# Nanobody mutations against a BrnT family toxin

The target is a BrnT family toxin from Pseudomonadota: MEISFDPAKSERNVRERGLPFTMAREFEWDSAVIEEDVRVDYGERRYCAFGYIAVRLFALVFTPRAGKIHVISLRKANSREVKRYAET

The starting nanobody, numbered sequentially along the chain, is: QVQLVESGGGLVQSGDSLRLSCTASGRTISFNLMGWYRQAPGKRRELVADIFIGGTTYYADSVKGRFTISRDNTKDTVYLQMNSLKPEDTAVYYCNASNFNRGLNYWGKGTQVTVSS

All structures here are predicted, and each mutation's effect on binding is computed from them rather than measured.

1. Problem: What does S98Y do in CDR3? Solution: The design ranks lower than the starting baseline. Ser98 only grazes target Gly67, whereas tyrosine lies against Gly67 and Lys68 and hydrogen-bonds to their backbone. Binder Asn101, however, loses its backbone bond to target Phe27, so the larger residue may shift the loop.

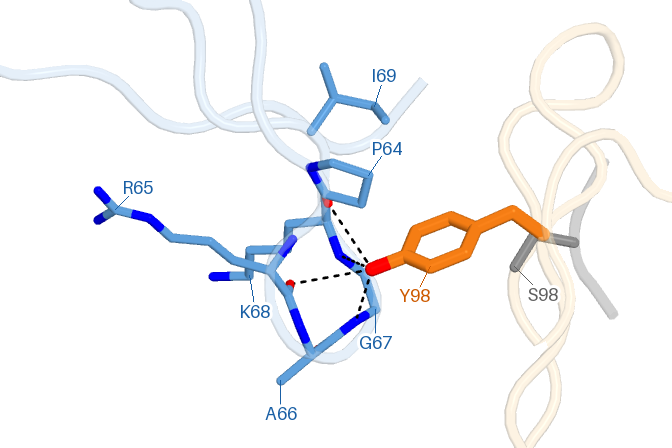
S98Y beside target Gly67 and Lys68, with the old side chain gray, the new one orange and target residues blue. Dashes in these pictures mark polar contacts in a single prediction; the text counts only contacts that most of the models share.

2. Problem: How does N32Y in CDR1 fare? Solution: It is strongly disfavored by the calculation. Asn32 sits just within reach of target Trp29 and Asp30, and with tyrosine the complex cannot be modelled reliably. The ring may be too bulky here.

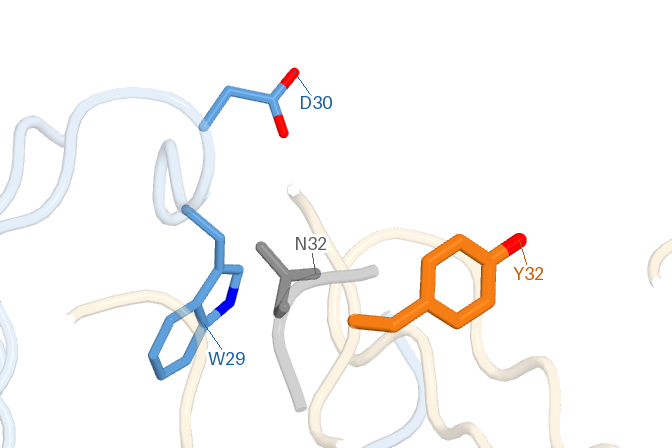
N32Y with target Trp29 and Asp30.

3. Problem: What follows from F100L in CDR3? Solution: The modelled interface deteriorates. Phe100 rests among target Met1, Trp29 and Ile69. Leucine keeps the last two and trades Met1 for Gly67, but probably fills this hydrophobic patch less well than a flat ring.

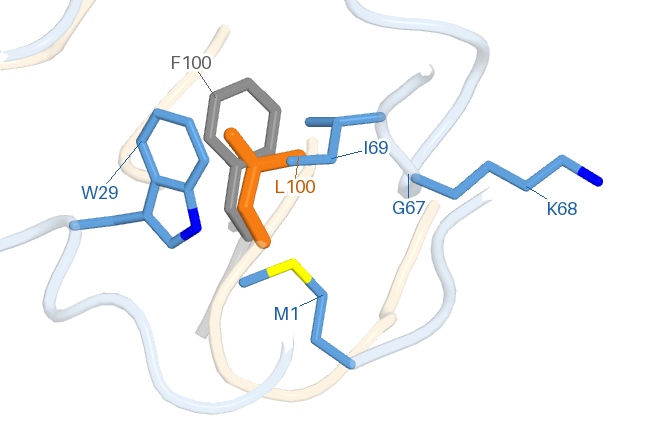
F100L among target Met1, Trp29, Gly67 and Ile69.

4. Problem: What happens with N32R/T57R? Solution: The pair underperforms in silico. Arg32 contacts target Trp29 and forms a salt bridge with Asp30, while CDR2 position 57 stays marginal to target Glu36 and Tyr47. Binder Asn101 loses its backbone bonds to target Phe27, Trp29 and Asp30, a plausible cost that cannot be assigned to either mutation alone.

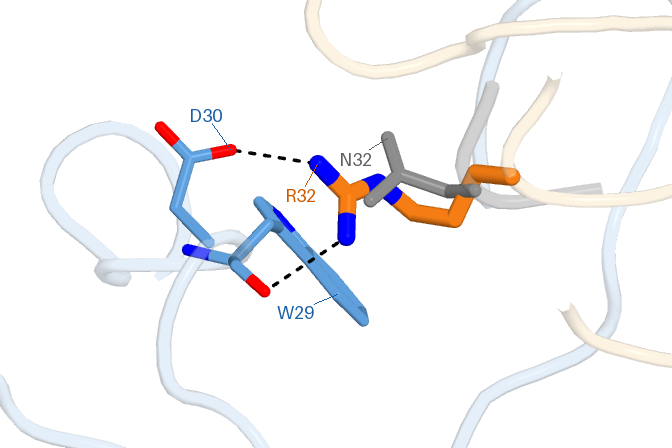
N32R beside target Trp29 and Asp30.

5. Problem: What is the effect of T56V in CDR2? Solution: The design ranks higher and becomes the baseline. Thr56 hydrogen-bonds to the backbone of target Ile34 and touches Glu36 and Tyr47; valine keeps only the Tyr47 contact. Fewer contacts do not explain a gain, though a nonpolar group of similar size may suit this partly hydrophobic surface.

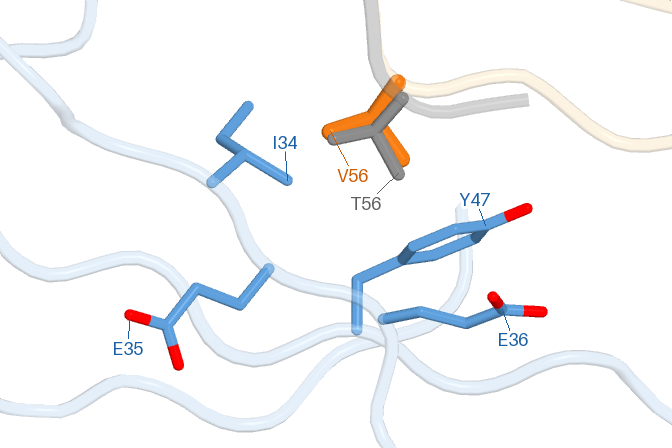
T56V near target Ile34, Glu36 and Tyr47.

6. Problem: How does N101D in CDR3 compare? Solution: The calculation disfavors it. Asn101 hydrogen-bonds to the backbone of target Phe27 and Trp29. Aspartate bonds to that of Trp29 and Asp30 instead, bringing two negative side chains close together, where they probably repel.

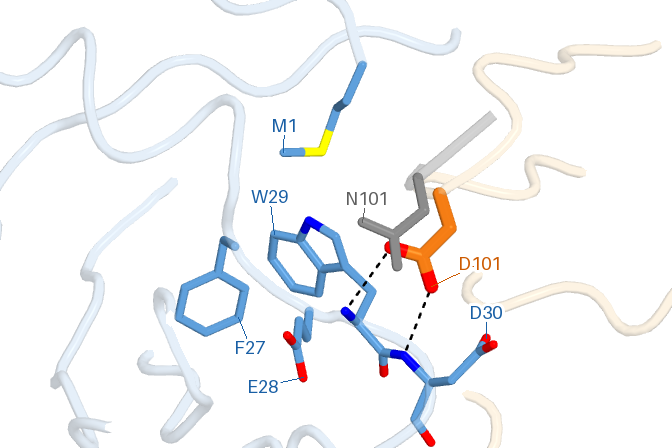
N101D with target Phe27, Trp29 and Asp30.

7. Problem: What does N32I bring? Solution: The ranking is essentially unchanged, and the baseline stays. Isoleucine turns asparagine's glancing contact with target Trp29 into a firmer one, and binder Phe100 reaches target Gly67, without a net predicted benefit.

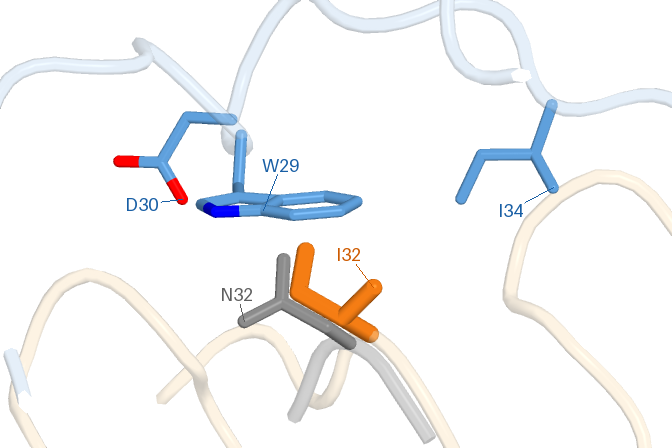
N32I near target Trp29, Asp30 and Ile34.

8. Problem: Where does F52I/F100Y rank? Solution: Far below the baseline. In CDR2, Phe52 covers target Ile34, Tyr47 and Phe62, but isoleucine reaches only Ile34, and binder Leu33 loses target Pro64. Tyr100 adds contacts with target Met1, Gly67 and Lys68 and a bond to the Arg65 backbone. Losing the ring at 52 may outweigh these gains, although the mutations are not separated.

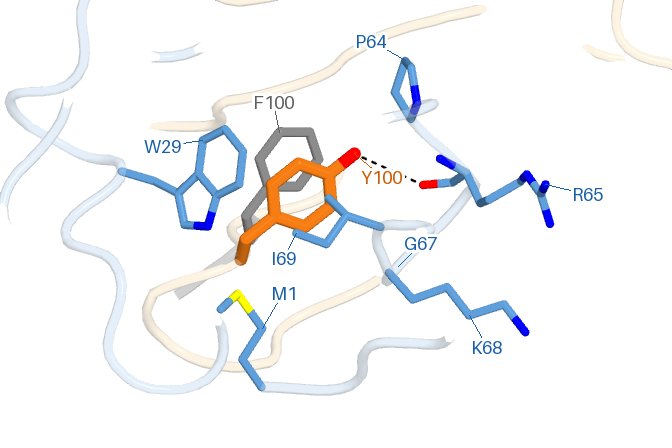
F100Y among target Met1, Trp29, Arg65, Gly67, Lys68 and Ile69.

9. Problem: What does D50E change in CDR2? Solution: The modelled interface improves, and Glu50 joins Val56 in the baseline. Glutamate preserves aspartate's salt bridge with target Arg45 and adds a hydrogen bond to target Tyr47. Its extra methylene probably lets it engage both more comfortably.

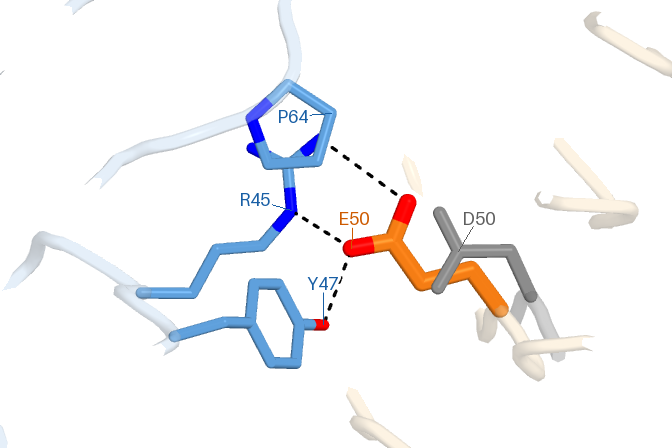
D50E with target Arg45 and Tyr47.

10. Problem: What comes of F52S? Solution: It underperforms badly in silico. Phenylalanine spans target Ile34, Tyr47 and Phe62, and with serine no trustworthy binding arrangement emerges. A small polar side chain presumably leaves that hydrophobic cluster uncovered.

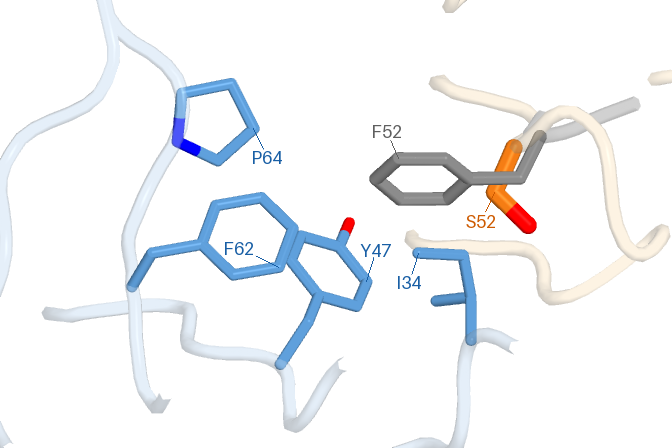
F52S, laid onto the earlier design's pose, with target Ile34, Tyr47 and Phe62.

11. Problem: How is F100W received? Solution: The design ranks lower. Tryptophan retains phenylalanine's contacts with target Trp29 and Ile69 and adds Met1, Phe62 and Pro64. These contacts do not account for the drop; since leucine also ranks lower, the site may prefer phenylalanine's particular size and shape.

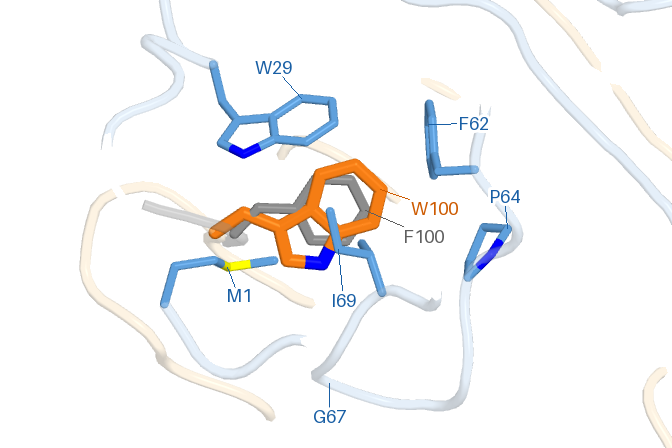
F100W among target Met1, Trp29, Phe62, Pro64 and Ile69.

12. Problem: What results from S30N/I53R? Solution: The pair outperforms the baseline in silico, and both mutations are carried forward. CDR1 position 30 has no persistent target contact before or after. In CDR2, Ile53 has none either, but arginine forms a salt bridge with target Asp30. Binder Ser98 also gains a backbone bond to target Gly67. The salt bridge is the likeliest contributor, though neither mutation is tested alone.

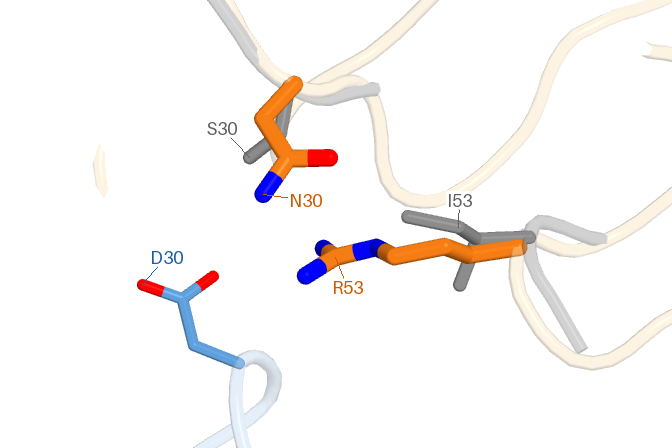
I53R and S30N, with target Asp30.

13. Problem: What does L104E do in CDR3? Solution: The design ranks about level and is not adopted. Leu104 has no lasting target contact, and glutamate merely brushes target Gly67. Binder Arg53 gains a bond to the target Asp30 backbone, but position 104 seems too peripheral to matter much.

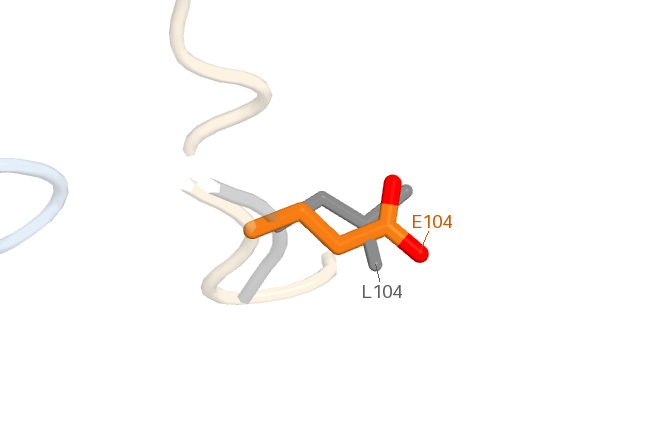
L104E, with no target residue close enough to be drawn.

14. Problem: How does N32M/E50D perform? Solution: The modelled interface deteriorates sharply. Met32 presses more closely than asparagine on target Trp29 and Asp30. Asp50 keeps the salt bridge to target Arg45 and the bond to Tyr47, but loses glutamate's snug fit against both. Binder Ser98 and Asn101 lose their backbone bonds to target Gly67 and Phe27, respectively, although Asn101 gains a bond to Asp30. Undoing D50E probably costs something, and methionine's share is unresolved.

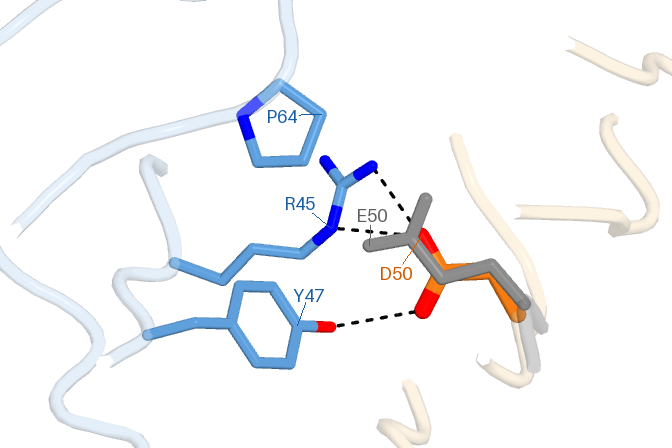
E50D beside target Arg45 and Tyr47.

15. Problem: What is the effect of N32S/F52I? Solution: The calculation heavily disfavors it. Ser32 gives up asparagine's faint target contacts, and Ile52 holds target Ile34 and Tyr47 but not Phe62. Binder Val56 slips from target Ile34 to Glu35, and binder Ser98 loses its Gly67 bond. Every design lacking Phe52 ranks far lower, which points to the missing ring without clearing Ser32.

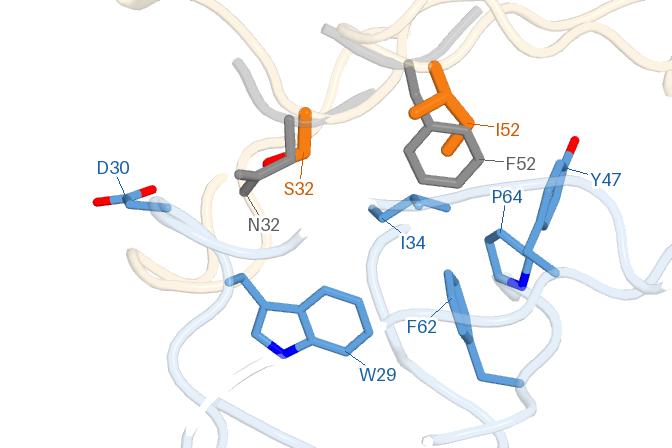
F52I and N32S near target Trp29, Asp30, Ile34, Tyr47 and Phe62.

16. Problem: How does N101D fare on the present baseline? Solution: It makes little difference to the ranking, and Asn101 stays. Aspartate again exchanges the backbone bond to target Phe27 for one to Asp30, but the close approach of like charges is no longer seen. Binder Arg53, absent in design 6, gains a bond to the target Asp30 backbone and may offset the negative charge there.

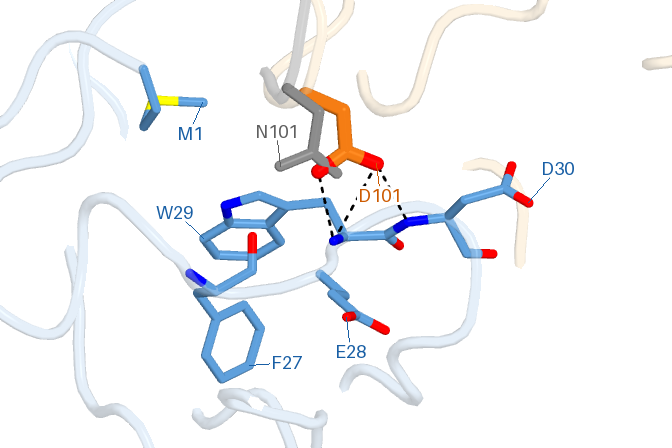
N101D beside target Phe27, Trp29 and Asp30.

The best design overall is design 12, carrying S30N/D50E/I53R/T56V. It ranks far higher than the start, and its interface is predicted with confidence: QVQLVESGGGLVQSGDSLRLSCTASGRTINFNLMGWYRQAPGKRRELVAEIFRGGVTYYADSVKGRFTISRDNTKDTVYLQMNSLKPEDTAVYYCNASNFNRGLNYWGKGTQVTVSS

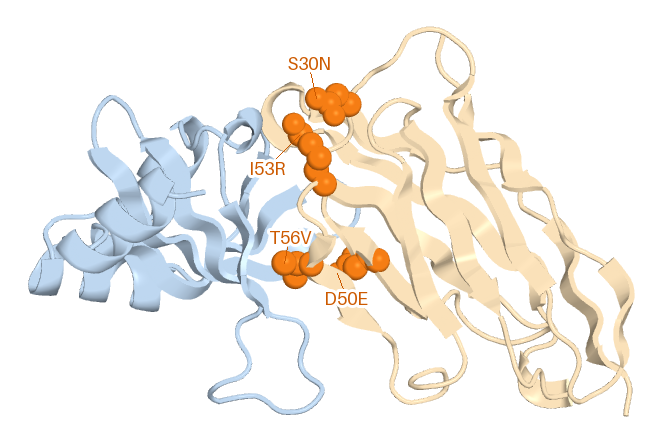
The whole final complex, with the target pale blue, the binder pale orange and side chains that differ from the start as orange spheres.

For this target, the predictions favor phenylalanine at two binder positions: 52, against target Ile34, Tyr47 and Phe62, and 100, against target Trp29 and Ile69. They also favor a small nonpolar Val56 beside target Ile34 and Tyr47, Glu50 reaching target Arg45 and Tyr47, and probably Arg53 opposite target Asp30. Ser98 and Asn101 supply hydrogen bonds to the target backbone at Gly67, Phe27 and Trp29. Binder Leu33, Leu47, Tyr58 and Asn105 complete the interface but are never varied.

The calculations argue against shrinking Phe52, resizing Phe100, placing tyrosine at 32 or 98, and putting an uncompensated negative charge near target Asp30. Extra contacts alone are a poor guide, especially when existing backbone hydrogen bonds are lost alongside them.